# A minibinder against a Stenotrophomonas Rid family hydrolase

Target, a Rid family hydrolase from Stenotrophomonas: MSASNGKTASFDTMEAQMRRTYENAQVPLAELGGSLADVVEETLFVIDVPAAFAASGKVRPAVYGQPVPQVASNLIGVPALAFPEQLIEIAFRAEVQSWRQERMGAYAPHPPRPRRRPRG

Starting binder, 74 residues: MDDDEKAVVEFELFVGSLDGDEEATADFQEVQKEAVRALKEILEDDGIKSGIVYIEKSGRYFVFSLTIAEEEEE

Predicted structure:
């Protein structure tokens, strides 16, 4: 049963779910002082491979900020995900500069703003 | 900066809220921040090289893994 009666169904398409998933990924990366630019590998687990392939051609350049993203990308079709309405889940592997270096004992142990721009 | 200490982070994500509920989305994002902060705190001990945190949200479990990658000259 999948009626979205009286509820918002704003994420009922592959493209919408994919875009939000990438937006959500920025959150843990930013907490580590990184961004999507630090992602080295991604695996997209999707219900509908052709739909995901089409959506990725629009979404990935926008979220990675590059016409041809340099991330190793795997697109894998699966029969189901945890929720019936869920179309996609993405596994990310990223490499960020260790926060231990930002923490460095060279300073007093005040919690600084995590000011790492690993866009290098 | 020549010690080349890197952290490898691995995580799996989805839309967080299929209904588009903004409060649920913000809650999901806040839990992700808490997971990362917990991992960083666990790894403050130089003898610990990796950590795993499980997050339960809306009946789903999410795993965050963080590993301090040491460069081995082989």

The site combines a target strand, Ile88 to Gln97, with the neighbouring helix, Gln17 to Leu32. The binder pairs its first strand with the target strand and lays its own helix against the target helix. Target Trp99 and Arg100 lie at one end, Phe83 and Glu89 at the other. All structures and binding effects here are predicted by computation, not measured in a laboratory.

Each mutant is made from, and compared with, the working design, meaning the best one so far.

## The binder strands and nearby positions

With p.Phe14Met, predicted affinity stays about the same. Phe14, in the loop after the binder's first strand, rests on target Phe83, Gln86 and Glu89, and its backbone hydrogen-bonds to target Asn24. Methionine keeps only the Phe83 contact, which suggests that the aromatic ring is dispensable.

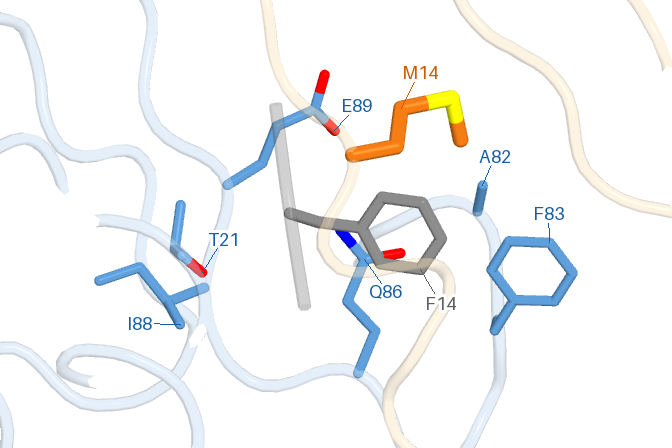
Binder p.Phe14Met near target Phe83, Gln86 and Glu89, with the old side chain gray, the new one orange and target residues blue. In every panel, a dashed line is a polar contact in that particular model; only those that persist from model to model count as bonds in the text.

Predicted affinity falls with p.Leu66Phe. From the binder's third strand, Leu66 nestles against target Leu32 and Trp99. Phenylalanine finds no stable partner, and the binder changes position. The rigid ring is probably too bulky for this hydrophobic space.

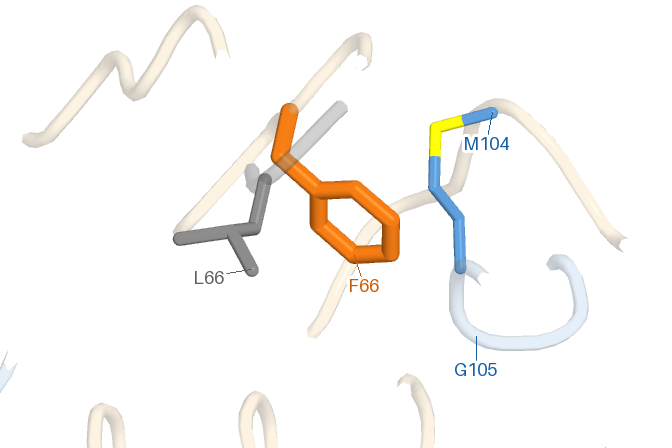
Binder p.Leu66Phe with target Met104 and Gly105, the old binder superimposed on the new pose.

The replacement p.Phe11Val lowers predicted affinity. Binder Phe11 sits among target Ala25, Pro28, Leu29 and Phe92, pairing its backbone with Phe92. Valine pairs with target Ala94 instead, and binder Val9 and Ala7 also move along to new partners. The strand has slipped by two residues, apparently because valine is too small to anchor it.

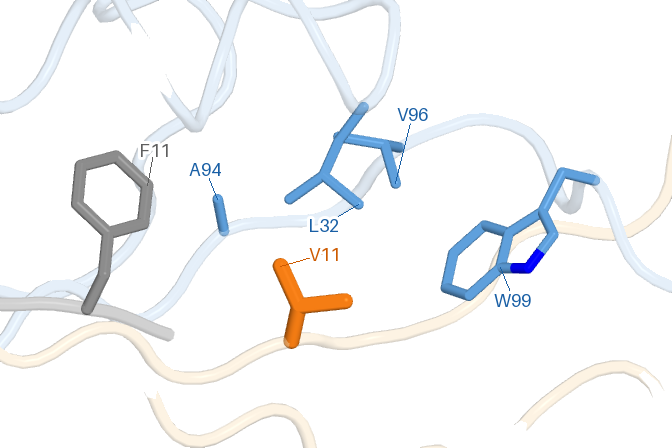
Binder p.Phe11Val with target Leu32, Ala94, Val96 and Trp99, the old binder superimposed on the new pose.

Combining p.Ala7Tyr and p.Thr25Asn leaves predicted affinity essentially unchanged. Binder Tyr7 preserves the backbone bond to target Val96 and the contact with Trp99, and also touches Ser98. In the binder helix, Asn25 hydrogen-bonds to target Asn24, whereas threonine bonded to Arg20. These contacts bring no net gain, so the starting sequence remains the working design.

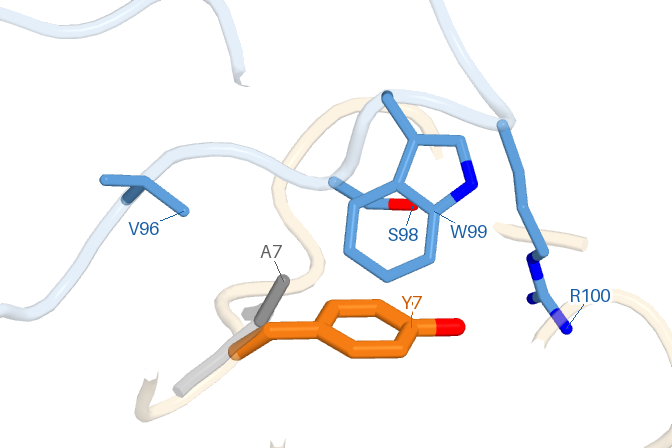
Binder p.Ala7Tyr beside target Val96, Ser98, Trp99 and Arg100.

## Around target Trp99 and Arg100

For p.Glu5Asp with p.Glu44Ile, predicted affinity falls. Binder Glu5, just ahead of the first strand, forms a salt bridge with target Arg100. The shorter aspartate keeps the backbone bond to target Ser98 but loses that bridge. Binder Asp46 also releases Arg100, although binder Glu70 takes it up. Helix position 44 only grazes the target with either residue. Poorer charge pairing is a plausible cause, but the replacements are not tested separately.

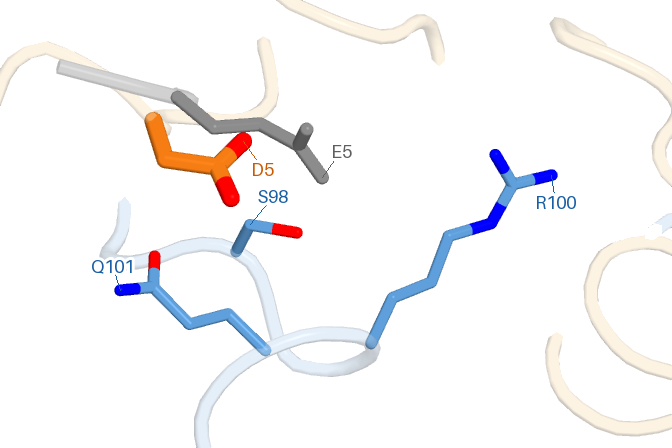
Binder p.Glu5Asp near target Ser98, Arg100 and Gln101.

Predicted affinity falls sharply when p.Gly20Trp accompanies p.Lys40Trp. Binder Gly20 is a loop residue that brushes target Thr8 and Phe11. In the binder helix, Lys40 lies along target Leu32 and Trp99 and hydrogen-bonds to the Glu31 backbone. The mutant cannot be placed reliably on the target, so contacts offer no explanation, though either tryptophan might crowd its surroundings.

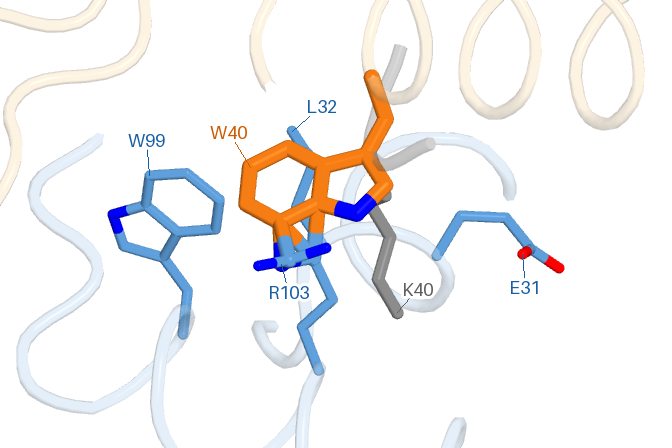
Binder p.Lys40Trp with target Glu31, Leu32, Trp99 and Arg103.

The mutant p.Leu43Gln has lower predicted affinity. Leu43 of the binder helix leans on target Trp99 and makes a backbone hydrogen bond to Arg100. Glutamine still touches Trp99, but that bond and binder Asp46's salt bridge to Arg100 disappear as the binder moves. A polar amide likely suits the tryptophan ring less well than leucine does.

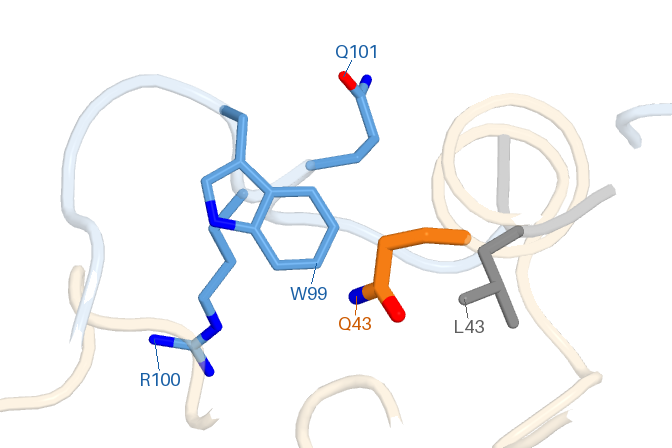
Binder p.Leu43Gln near target Trp99, Arg100 and Gln101, the old binder superimposed on the new pose.

## Along the target helix and strand

Together, p.Leu13Phe and p.Asp46Glu reduce predicted affinity. At the end of the binder's first strand, Leu13 contacts target Asn24 and Ala25, and phenylalanine also reaches Pro28 and Phe92. However, binder Val15 loses its backbone bonds to target Thr21 and Asn24, and loop residue Glu46 lacks aspartate's bridge to target Arg100. Either replacement could be responsible.

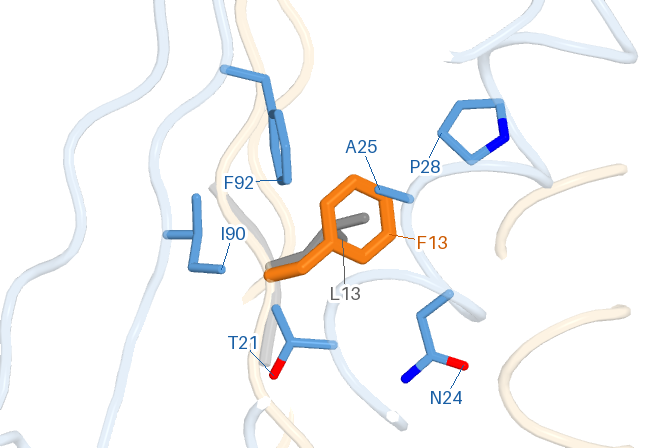
Binder p.Leu13Phe among target Asn24, Ala25, Pro28 and Phe92.

Pairing p.Phe11Ile with p.Leu13Phe hardly moves predicted affinity. Binder Ile11 gives up target Ala25 but holds Pro28, Leu29 and the backbone pairing with Phe92, while binder Phe13 adds a Pro28 contact. Unlike the valine mutant, this one keeps the strand in register. Isoleucine may be just large enough, or the neighbouring ring may make up the lost volume.

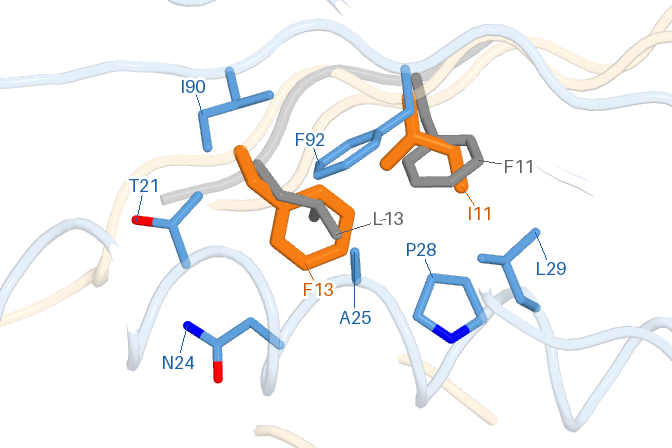
Binder p.Phe11Ile and p.Leu13Phe against target Asn24, Ala25, Pro28, Leu29 and Phe92.

Predicted affinity drops for p.Glu22Ile plus p.Lys40Arg, both in the binder helix. Position 22 has no lasting target contact before or after, and Arg40 reproduces lysine's contacts. Nearby, binder Leu66 loses touch with target Trp99, and binder Ile68 with Arg100. The broader arginine tip may disturb this packing, although an effect of Ile22 cannot be excluded.

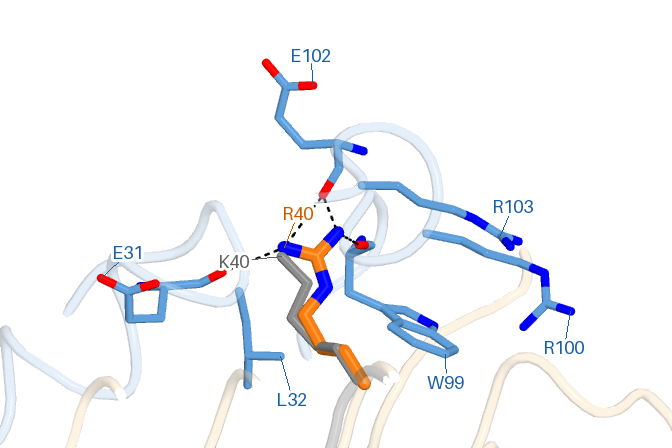
Binder p.Lys40Arg beside target Glu31, Leu32, Trp99 and Arg100.

With p.Glu10Asp and p.Phe14Glu, predicted affinity rises sharply. Asp10, in the binder's first strand, maintains the salt bridge to target Arg93, and binder Glu14 keeps the same partners as phenylalanine. The gains lie elsewhere: binder Leu18 pairs its backbone with target Phe11, binder Lys6 meets target Gln97, and binder Glu12 rests on target Glu89. The strand and following loop may be better seated, but the contacts do not show why or which replacement is responsible. Both carry forward into the new working design.

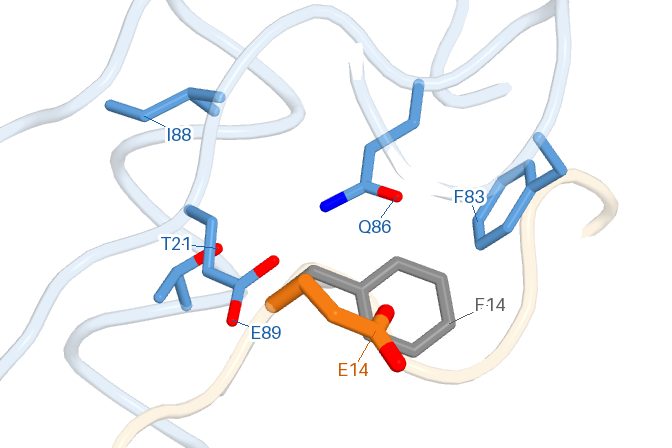
Binder p.Phe14Glu near target Phe83, Gln86 and Glu89.

## The binder helix and loops

A large fall in predicted affinity follows p.Gln32Ile. Gln32 of the binder helix touches target Pro28, and isoleucine adds Val27. Meanwhile binder Asp46 loses its bridge to target Arg100, and binder Glu14 comes close to the like-charged target Glu89. The branched side chain may nudge the helix unfavorably, despite the extra hydrophobic contact.

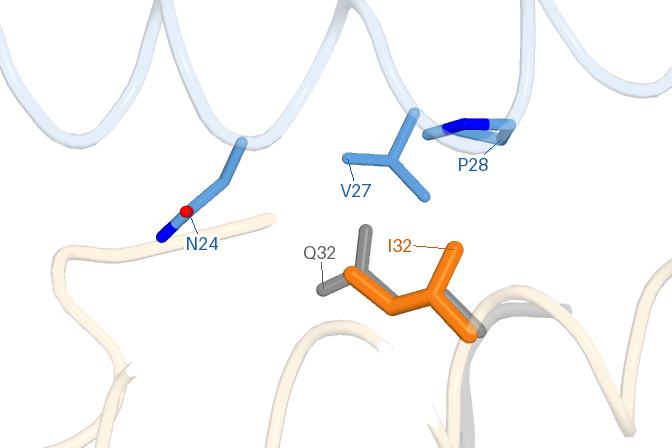
Binder p.Gln32Ile facing target Asn24, Val27 and Pro28.

Predicted affinity also falls steeply with p.Asp19Thr. Binder Asp19 only skims target Thr8, Ala9 and Phe11, and threonine still skims the latter two. So small a contact change does not account for the result. Aspartate may help shape the binder loop that holds Leu18 against the target.

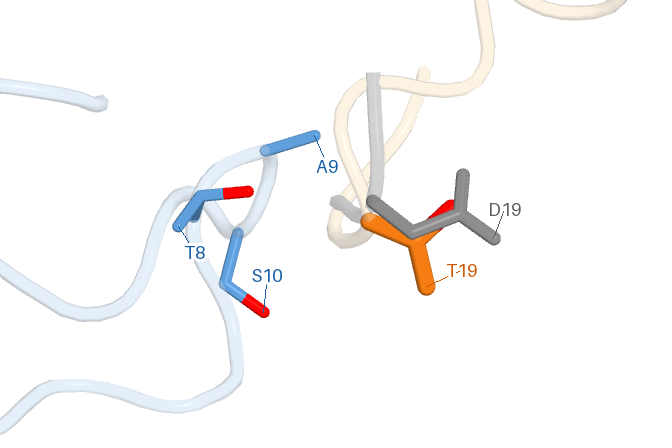
Binder p.Asp19Thr near target Thr8, Ala9 and Ser10.

On its own, p.Lys40Trp lowers predicted affinity greatly. Tryptophan still contacts target Leu32 and Trp99 but loses lysine's hydrogen bond to the Glu31 backbone. The binder shifts, separating its Leu43 from target Trp99 and its Asp46 from target Arg100. The position seems to need a slender chain with a hydrogen-bonding tip.

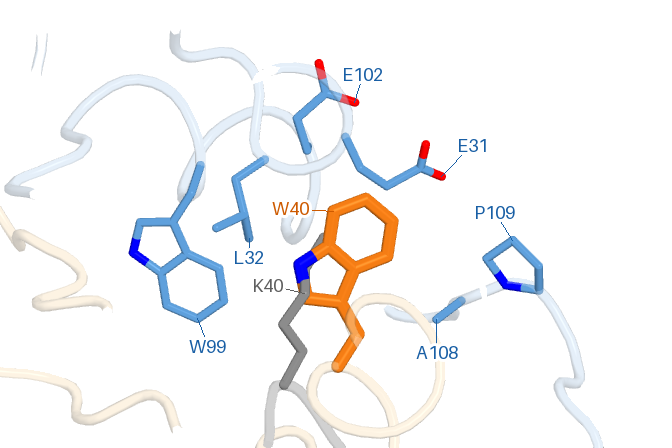
Binder p.Lys40Trp with target Glu31, Leu32, Trp99 and Glu102.

For p.Ala7Pro with p.Lys40Arg, predicted affinity falls far, and no dependable binding position emerges. Binder Ala7 pairs its backbone with target Val96, and proline lacks the amide hydrogen used in strand pairing. That makes proline the likelier cause, since an earlier Arg40 mutant kept lysine's contacts, but arginine may contribute.

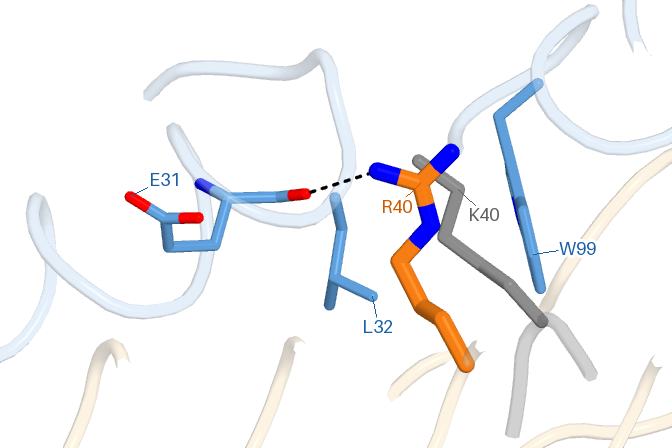
Binder p.Lys40Arg near target Glu31, Leu32 and Trp99.

Predicted affinity rises with p.Ser58Asn. Neither serine nor asparagine makes a sustained target contact from this binder loop, and binder Lys6 actually loses its contact with target Gln97. The interface does not explain the gain, which might come from the loop's own conformation. This mutant becomes the working design.

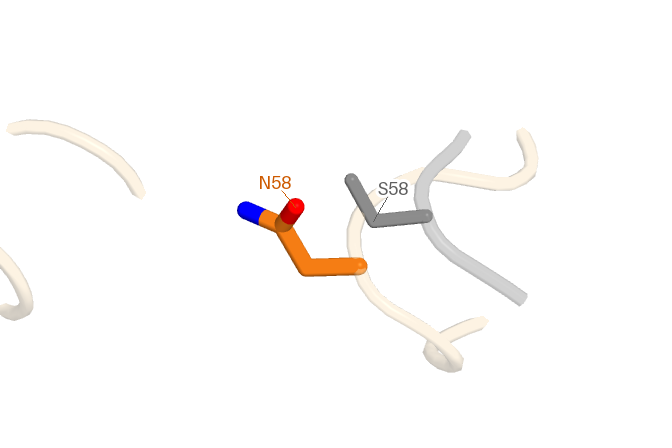
Binder p.Ser58Asn, with no target residue close enough to be drawn.

## The whole interface

The best design carries p.Glu10Asp, p.Phe14Glu and p.Ser58Asn. Its interface is modelled with confidence, and its predicted affinity is far above that of the starting binder.

Final sequence: MDDDEKAVVDFELEVGSLDGDEEATADFQEVQKEAVRALKEILEDDGIKSGIVYIEKNGRYFVFSLTIAEEEEE

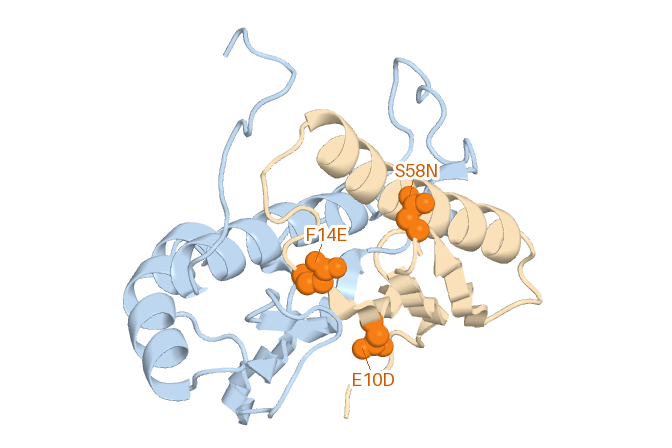
The final complex, with the target pale blue, the binder pale orange and the side chains that differ from the start as orange spheres.

The predictions favor a binder strand held in register, with positions 7, 9, 11 and 13 paired to target Val96, Ala94, Phe92 and Ile90. Binder position 11 needs a substantial hydrophobic side chain against target Pro28 and Leu29. Around target Trp99, the preferred binder residues are leucines at 43 and 66 and lysine at 40, while binder Glu5 and Asp10 complement target Arg100 and Arg93.

The favored binder also keeps Gln32 in its helix and has Glu14, Asp19 and Asn58 in its loops, although Glu14 and Asp10 are only assessed together. The predictions argue against valine at 11, bulky rings at 40 or 66, glutamine at 43, isoleucine at 32, threonine at 19 and probably proline in the pairing strand.